The DUF4864 domain-containing protein from Acinetobacter presents a binder with a mixed surface. Its strands and neighbouring helices carry greasy side chains, with acids and a lysine scattered among them. A nanobody has to cover the hydrophobic parts without burying a charged group that has no partner.

Target sequence: MIAASAQQNSKSAILFEALIDRNSEKIMALVEPNVRAAFLQNPDALNHVYGILPNYFLDQAEIVAVAQIDEQSAGEITKIDYAYIYPEEIVLLSVVYQGHEGGDDVVGLWVDVQHSTSS

Starting nanobody: QVQLVESGGGLVRPGGSLRLSCAASGSTYSINAMGWYRQAPGKQRELVARINWIGITKYADSVKGRFTISRDNAKNAVYLQMNSLKPEDTAVYYCNAEGGYPFGGHYWGQGTQVTVSS

Backbone model:
């Protein structure tokens, strides 16, 4: 079974906290240059995420999936999917890390929020 | 890169059924949600149904109880079963995939026409 490293889980939690805090500078410092470049190409994307995220941090995530992938353009990457379960919604966070060796270089990020009552 | 290929559109009488299919190819590891939007002439594109990678679905109110979205994760495909079709369901239906490397965006198919007419 493939598992996320402690280093990756720790970095993912720090990244989620920065997202909850709407701290764009900290998010930019936590991600690799390719992700920073993507924010420049779509500057409203982060503001959209801020608009859907809850306003307080939960420090416990459920790991939904971990995949080690060899992708021709990206090389070796590890995709980790987390769920943060709030009383009225679930925040879904995917973080893509470079390599298969448990490193914490963030090369991809995706966020979604699902409301548990009507969605 | 992600490519989406839709199929299953056509002409059907009111009350009939159609099943739309969409297959994703390319760098599909980054897809976190897939779904269907539709656009009728002179109207804005609207969400019809969406399913995320853990199976949570969302539907437009106008199709609830009549349409069912499903996903085959092994094939990177989504399906929309459309039952009890009405003339107001007439539109071009677009497959959509959400997510991406390094930061997510939307990928769109070319669309498939659904026409509900007597």
């Amino acid at each position: 079974m493939i598992a996320a490293s402690a280093q990756q889980n720790s970095k993912s939690a720090i990244l989620f906290e920065a997202l909850i805090d709407r701290n764009s500078e900290k998010i930019m410092a936590l991600v690799e240059p390719n992700v920073r470049a993507a924010f420049l190409q779509n500057p409203d994307a982060l503001n959209h995420v801020y608009g859907i995220l809850p306003n307080y941090f939960l420090d416990q995530a459920e790991i939904v999936a971990v995949a080690q992938i060899d992708e021709q353009s990206a090389g070796e990457i590890t995709k980790i999917d987390y769920a943060y379960i709030y009383p009225e919604e679930i925040v879904l966070l995917s973080v893509v890390y470079q390599g298969h060796e448990g490193g914490d270089d963030v090369v991809g990020l995706w966020v979604d929020v699902q409301h548990s009552t009507s969605s | 890169q992600v490519q989406l290929v839709e199929s299953g559109g056509g002409l059907v009488r009111p009350g009939g059924s159609l099943r739309l299919s969409c297959a994703a190819s390319g760098s599909t590891y980054s897809i976190n949600a897939m779904g269907w939007y539709r656009q009728a002439p002179g109207k804005q594109r609207e969400l019809v149904a969406r399913i995320n990678w853990i199976g949570i679905t969302k539907y437009a109110d106008s199709v609830k109880g009549r349409f069912t979205i499903s996903r085959d994760n092994a094939k990177n495909a989504v399906y929309l079963q459309m039952n009890s079709l009405k003339p107001e369901d007439t539109a071009v239906y677009y497959c959509n995939a959400e997510g991406g490397y390094p930061f997510g965006g939307h990928y769109w198919g070319q669309g498939t026409q659904v026409t509900v007419s007597s």

Nothing here was measured, and all structures and binding effects are computational predictions. Residues are numbered sequentially along each chain, without an antibody numbering scheme. Substituted residues belong to the binder, and the residues they touch belong to the target. Each step was compared with the reference, the best design up to that point.

## Step 1: Asn32 and Arg50

Asparagine 32 to glycine in CDR1 came with arginine 50 to asparagine in CDR2. Asn32 had hydrogen-bonded to the target's Lys79 and rested on Trp110, while Arg50 formed a salt bridge with Asp112. Swapped into the reference, the pair impaired predicted binding and was dropped. No reliable pose emerged, so lost polar contacts were only a possible cause.

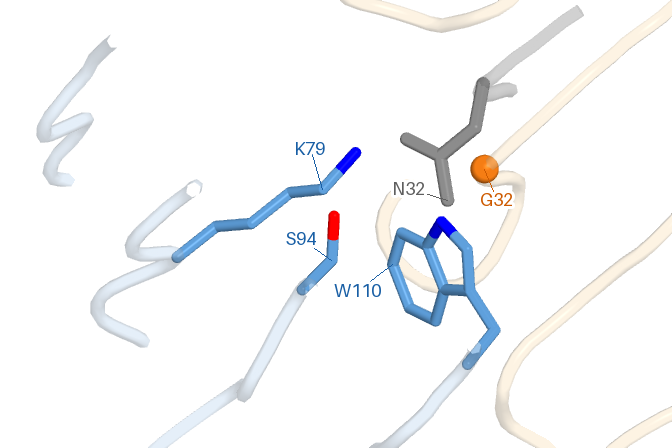
Asparagine 32 to glycine near Lys79, Ser94 and Trp110, with the old side chain gray, the new one orange and target residues blue. These views use one predicted model apiece and draw its polar contacts as dashes; the description keeps to bonds found in a majority of the models.

## Step 2: Tyr29, Gly99 and Tyr101

Tyrosine 29 to methionine in CDR1 joined glycine 99 to valine and tyrosine 101 to glutamine in CDR3. Tyr29 had lain against Ile69, Glu71 and Ile77, Gly99 had grazed Trp110, and Tyr101 had covered Ala74, Val96 and Val107. The variant was expected to bind less tightly and was set aside. Its placement was too uncertain to show why.

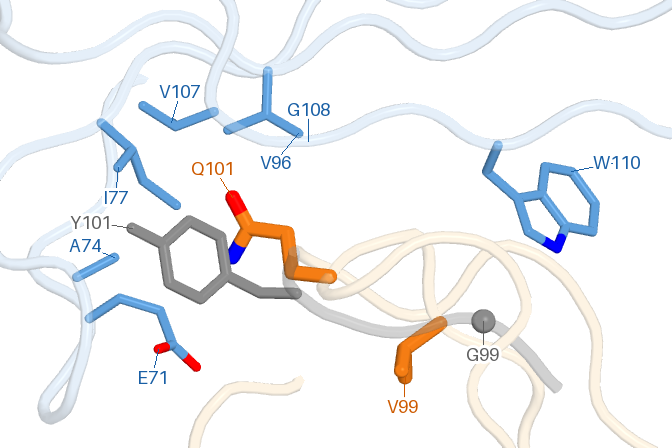
Tyrosine 101 to glutamine and glycine 99 to valine near the target's Val96, Val107 and Trp110.

## Step 3: Phe103

Phenylalanine 103 to tryptophan enlarged a CDR3 ring that touched the target's helical Phe39 and Ala45 and its strand residue Leu109. All told, predicted binding was about the same, and the reference stayed. Without a dependable pose, it was unclear whether the larger ring fitted.

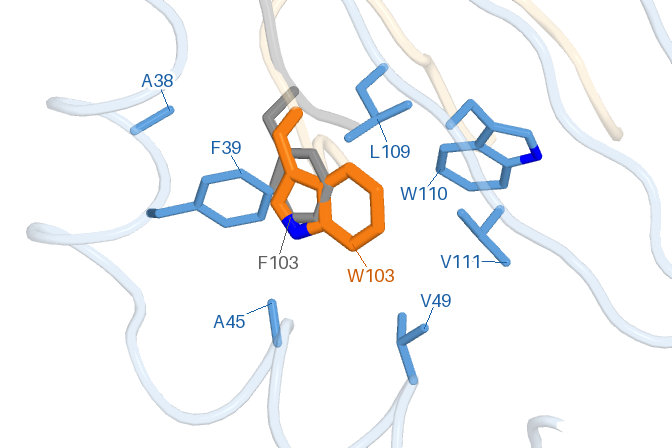
Phenylalanine 103 to tryptophan beside the target's Phe39, Ala45 and Leu109.

## Step 4: Trp53

Tryptophan 53 to phenylalanine shrank a CDR2 ring lying across Asp81, Leu92 and Trp110 on the target's strands. With it, the binder was modelled to bind far more avidly, and this became the reference. Phe53 kept those neighbours and added Val64. The binder's Glu98 also gained a hydrogen bond to Trp110, and Phe103 reached Val49. The smaller ring probably let the whole binding face settle better.

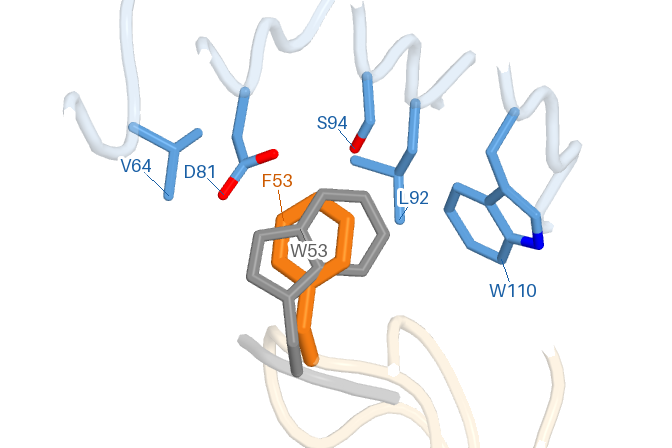
Tryptophan 53 to phenylalanine among the target's Val64, Asp81, Leu92 and Trp110.

## Step 5: Tyr29, Arg50 and Tyr101

Tyrosine 29 to threonine, arginine 50 to lysine and tyrosine 101 to asparagine altered the Asp112 salt bridge and the rings over Ile69 and Val96. The takeaway was that predicted binding deteriorated sharply, so none was kept. Lys50 preserved the bridge, but Thr29 lost Glu71 and Ile77, and Asn101 touched only Val96. A polar amide may have suited that greasy spot poorly, although no substitution was isolated.

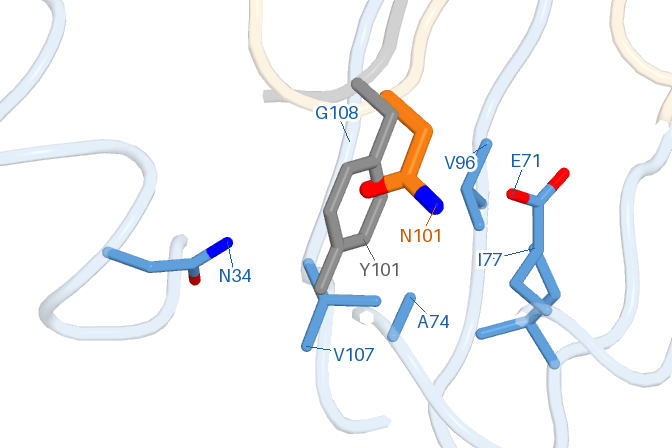
Tyrosine 101 to asparagine near the target's Ala74, Val96 and Val107.

## Step 6: Ile56 and Gly100

Isoleucine 56 to phenylalanine in CDR2 accompanied glycine 100 to proline in CDR3. Ile56 had touched Gln114, and Gly100 had made a backbone-to-backbone hydrogen bond with Leu109. Together they boosted predicted binding and were carried forward.

Phe56 added Ile90, while Pro100 kept the backbone bond and nestled against Lys79, Val96, Leu109 and Trp110. The binder's Asn52 gained a hydrogen bond to Asp112, though Phe53 lost Val64. Both substitutions plausibly buried more surface, and proline may also have stiffened the loop.

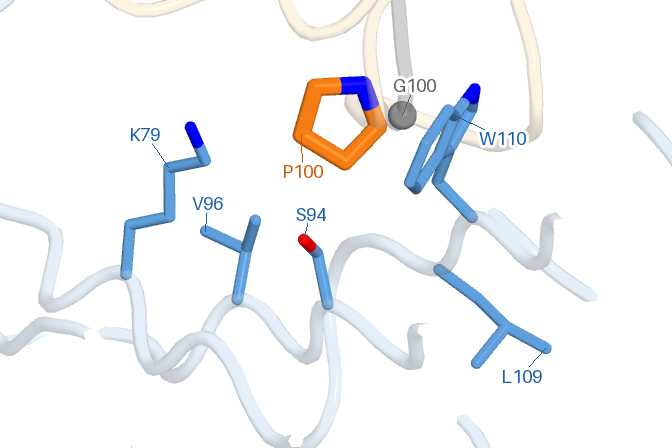
Glycine 100 to proline among the target's Lys79, Val96, Leu109 and Trp110.

## Step 7: Tyr29, Ile54 and Tyr101

Tyrosine 29 to methionine, isoleucine 54 to valine and tyrosine 101 to valine trimmed three side chains. These had touched the Ile69 patch, Leu92, and Ala74 with Val107, respectively. The variant was expected to bind more tightly and became the reference.

Met29 kept only Ile69, Val54 stayed on Leu92, and Val101 sat on Val96. The binder's Pro100 also reached Gly108. Smaller nonpolar groups perhaps seated CDR3 better, but the contacts did not clearly explain the gain.

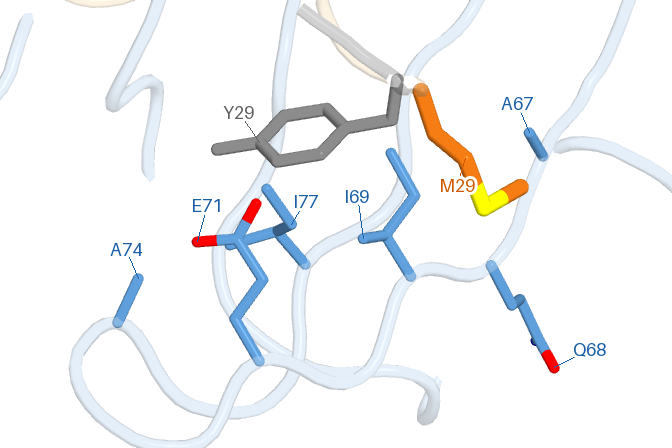
Tyrosine 29 to methionine near the target's Ile69, Glu71 and Ile77.

## Step 8: Met29, Phe56 and Phe103

Methionine 29 to tyrosine, phenylalanine 56 to isoleucine and phenylalanine 103 to leucine came together. Met29 had touched Ile69, Phe56 had spanned Ile90 and Gln114, and Phe103 had sat among Phe39, Ala45, Leu46, Val49 and Leu109. Overall, computed binding was much weaker, and the variant was discarded. Tyr29 still met Ile69, but Ile56 lost Ile90 and Leu103 reached only Ala38. The lost aromatic packing was a likely cost.

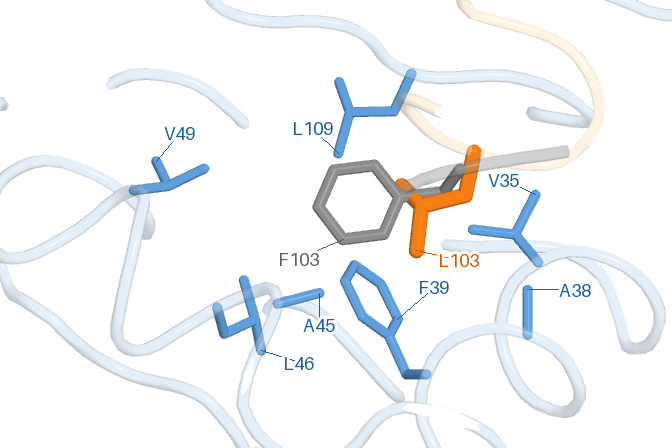
Phenylalanine 103 to leucine near the target's Ala38, Phe39, Val49 and Leu109.

## Step 9: Ser27, Ser30 and Arg50

Serine 27 to aspartate and serine 30 to glycine in CDR1 joined arginine 50 to phenylalanine. Ser27 had hydrogen-bonded to Glu71, Ser30 had only brushed the target, and Arg50 had paired with Asp112. With these, the binder was predicted to bind about as before, and the reference stood.

Asp27 sat near the like-charged Glu71 but bonded to the backbone of Gln72, and Phe50 found no lasting partner. The salt bridge therefore looked dispensable, unless other changes offset its loss.

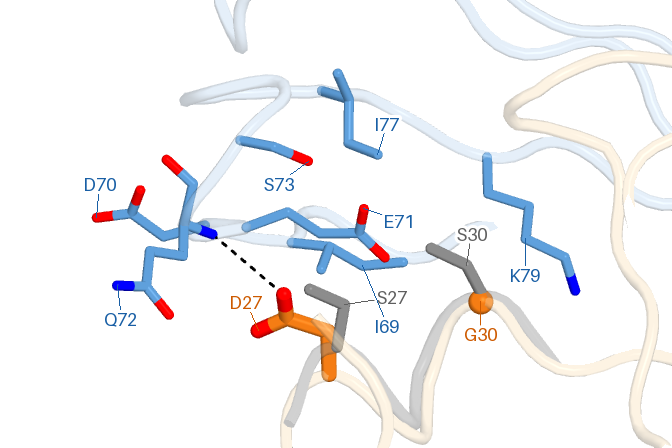
Serine 27 to aspartate and serine 30 to glycine near the target's Ile69, Glu71 and Gln72.

## Step 10: Met29, Asn32 and Pro100

This step combined methionine 29 to leucine, asparagine 32 to glutamine and proline 100 to methionine. Met29 had touched Ile69, Asn32 had bonded to Lys79 and Ser94, and Pro100 had lain between Lys79 and the Leu109 strand. The upshot was a steep fall in predicted binding, and all were dropped. Leu29 kept Ile69, but Gln32 lost the Lys79 bond and Met100 no longer packed against Gly108 or Leu109. Longer, floppier side chains may have fitted this central spot badly.

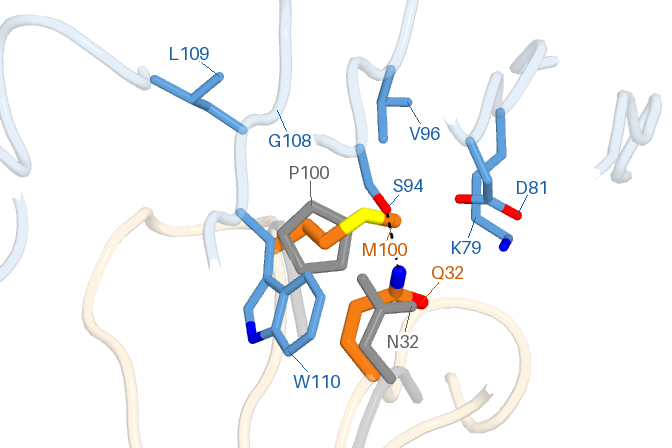
Proline 100 to methionine and asparagine 32 to glutamine near the target's Lys79, Ser94 and Trp110.

## Step 11: Gly99 and Phe103

Glycine 99 to asparagine and phenylalanine 103 to proline changed a residue that skimmed Leu109 and Trp110, and the ring against the helices. Placed in the reference, they severely impaired predicted binding and were rejected. The pose shifted, Asn99 merely grazed Glu71, Pro103 held no steady contact, and the binder's Asn32 lost both hydrogen bonds. Losing the ring or reshaping the loop could have dislodged the nanobody.

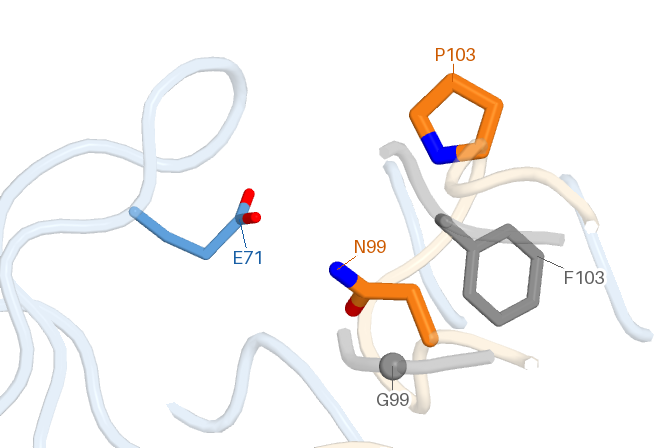
Phenylalanine 103 to proline and glycine 99 to asparagine with the target's Glu71, the old binder laid onto the new pose.

## Step 12: Phe103

Phenylalanine 103 to leucine, made alone, replaced the ring in the hydrophobic pocket between the helices and Leu109. The variant was expected to bind less tightly and was not kept. Leu103 touched Ala38, Phe39 and Leu109 but missed Ala45, Leu46 and Val49. It was apparently greasy enough, yet too small to fill the space.

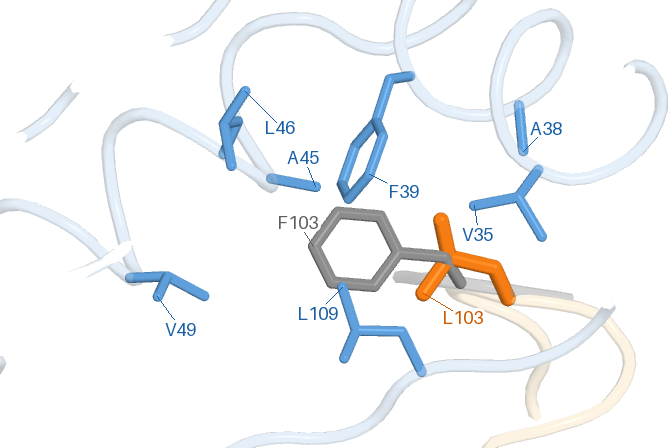
Phenylalanine 103 to leucine among the target's Phe39, Ala45, Leu46 and Val49.

## Step 13: Asn32, Phe56 and Glu98

Asparagine 32 to glycine, phenylalanine 56 to leucine and glutamate 98 to glutamine involved all three CDRs. The old residues had bonded to Lys79 and Ser94, covered Ile90 and Gln114, and bonded to Trp110, respectively. Taken together, modelled binding was far weaker, and the reference stayed. No trustworthy pose remained to separate their effects.

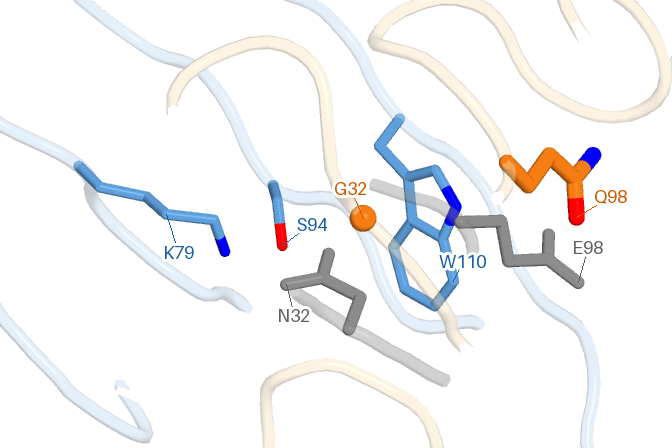
Asparagine 32 to glycine and glutamate 98 to glutamine near the target's Lys79, Ser94 and Trp110.

## Step 14: Arg50 and Glu98

Arginine 50 to lysine and glutamate 98 to methionine replaced the partners of Asp112 and Trp110. With them, the binder was predicted to bind far less avidly, and both were dropped. Neither new residue held a contact, and the binder's Phe103 lost Val49. Since step 9 had tolerated losing the salt bridge, Glu98 was the likelier loss, as methionine is a poor hydrogen-bond acceptor.

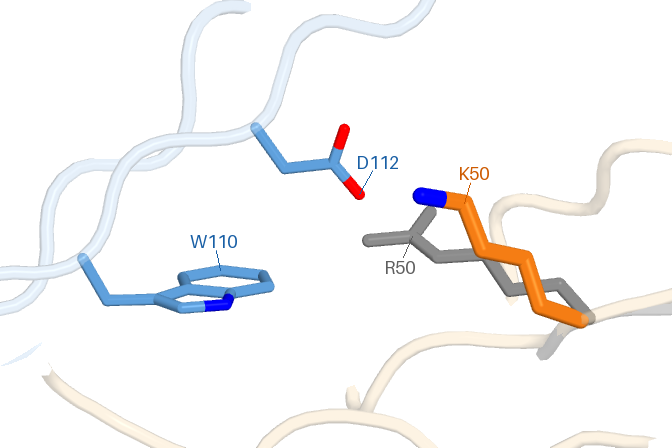
Arginine 50 to lysine near the target's Trp110 and Asp112.

## Step 15: Asn52, Phe56 and Phe103

Asparagine 52 to aspartate, phenylalanine 56 to isoleucine and phenylalanine 103 to threonine changed a hydrogen-bond partner of Asp112 and the rings on Ile90 and the helices. In short, predicted binding deteriorated greatly, and the variant was discarded. Its pose was unreliable, but an acid beside Asp112 and the loss of both rings were plausible liabilities.

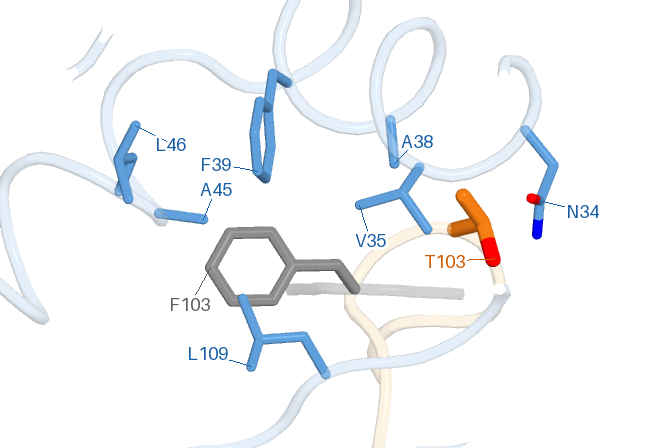
Phenylalanine 103 to threonine near the target's Phe39, Ala45 and Leu109, the variant laid onto the earlier design's pose.

## Step 16: Asn32

Asparagine 32 to tyrosine replaced the small amide that linked Lys79 and Ser94 beside Trp110. Introduced into the reference, it badly impaired predicted binding and was not adopted. No convincing pose was found, though a bulky ring probably could not reproduce those bonds in the same space.

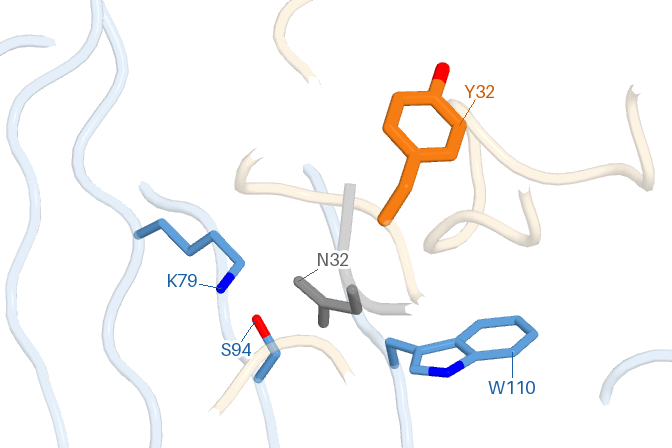
Asparagine 32 to tyrosine near the target's Lys79, Ser94 and Trp110.

## Step 17: Pro100

Proline 100 to glutamine replaced the residue wedged among Lys79, Val96, Gly108, Leu109 and Trp110. The variant was expected to bind much less tightly, and the reference stood. Gln100 kept Val96 and Gly108 but lost the other packing and the backbone bond to Leu109. It bonded to Ser94 while the binder's Asn32 stopped doing so, suggesting that it had merely taken over an existing partner.

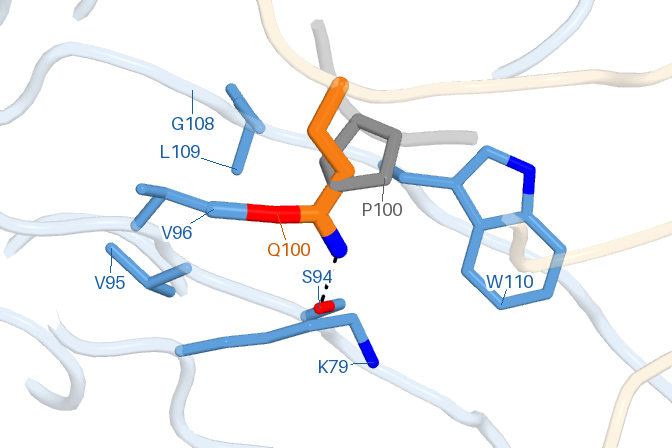
Proline 100 to glutamine near the target's Ser94, Val96, Leu109 and Trp110.

## The final design

The best design came from step 7, with predicted binding far better than the start and a confidently modelled interface. It carried Met29, Phe53, Val54, Phe56, Pro100 and Val101.

Final sequence: QVQLVESGGGLVRPGGSLRLSCAASGSTMSINAMGWYRQAPGKQRELVARINFVGFTKYADSVKGRFTISRDNAKNAVYLQMNSLKPEDTAVYYCNAEGPVPFGGHYWGQGTQVTVSS

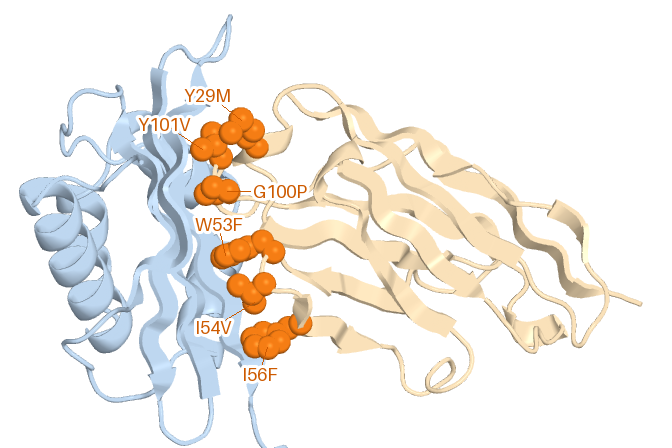
The final complex, with the target pale blue, the binder pale orange and side chains differing from the start as orange spheres.

The predictions favored well-sized hydrophobic groups around a small polar centre. On the binder, that meant phenylalanine rather than tryptophan at 53 over the target's Leu92 and Trp110, an aromatic ring at 103 against the helices, and compact proline at 100 beside Leu109. Asn32 suited the gap between Lys79 and Ser94. Phe56, Glu98 and the modest nonpolar residues at 29, 54 and 101 had support only from combined substitutions, and the Arg50 salt bridge appeared negotiable.

The predictions argued against shrinking the ring at 103, adding bulk at 32, or putting a long, flexible side chain at 100, even one that offered a new hydrogen bond.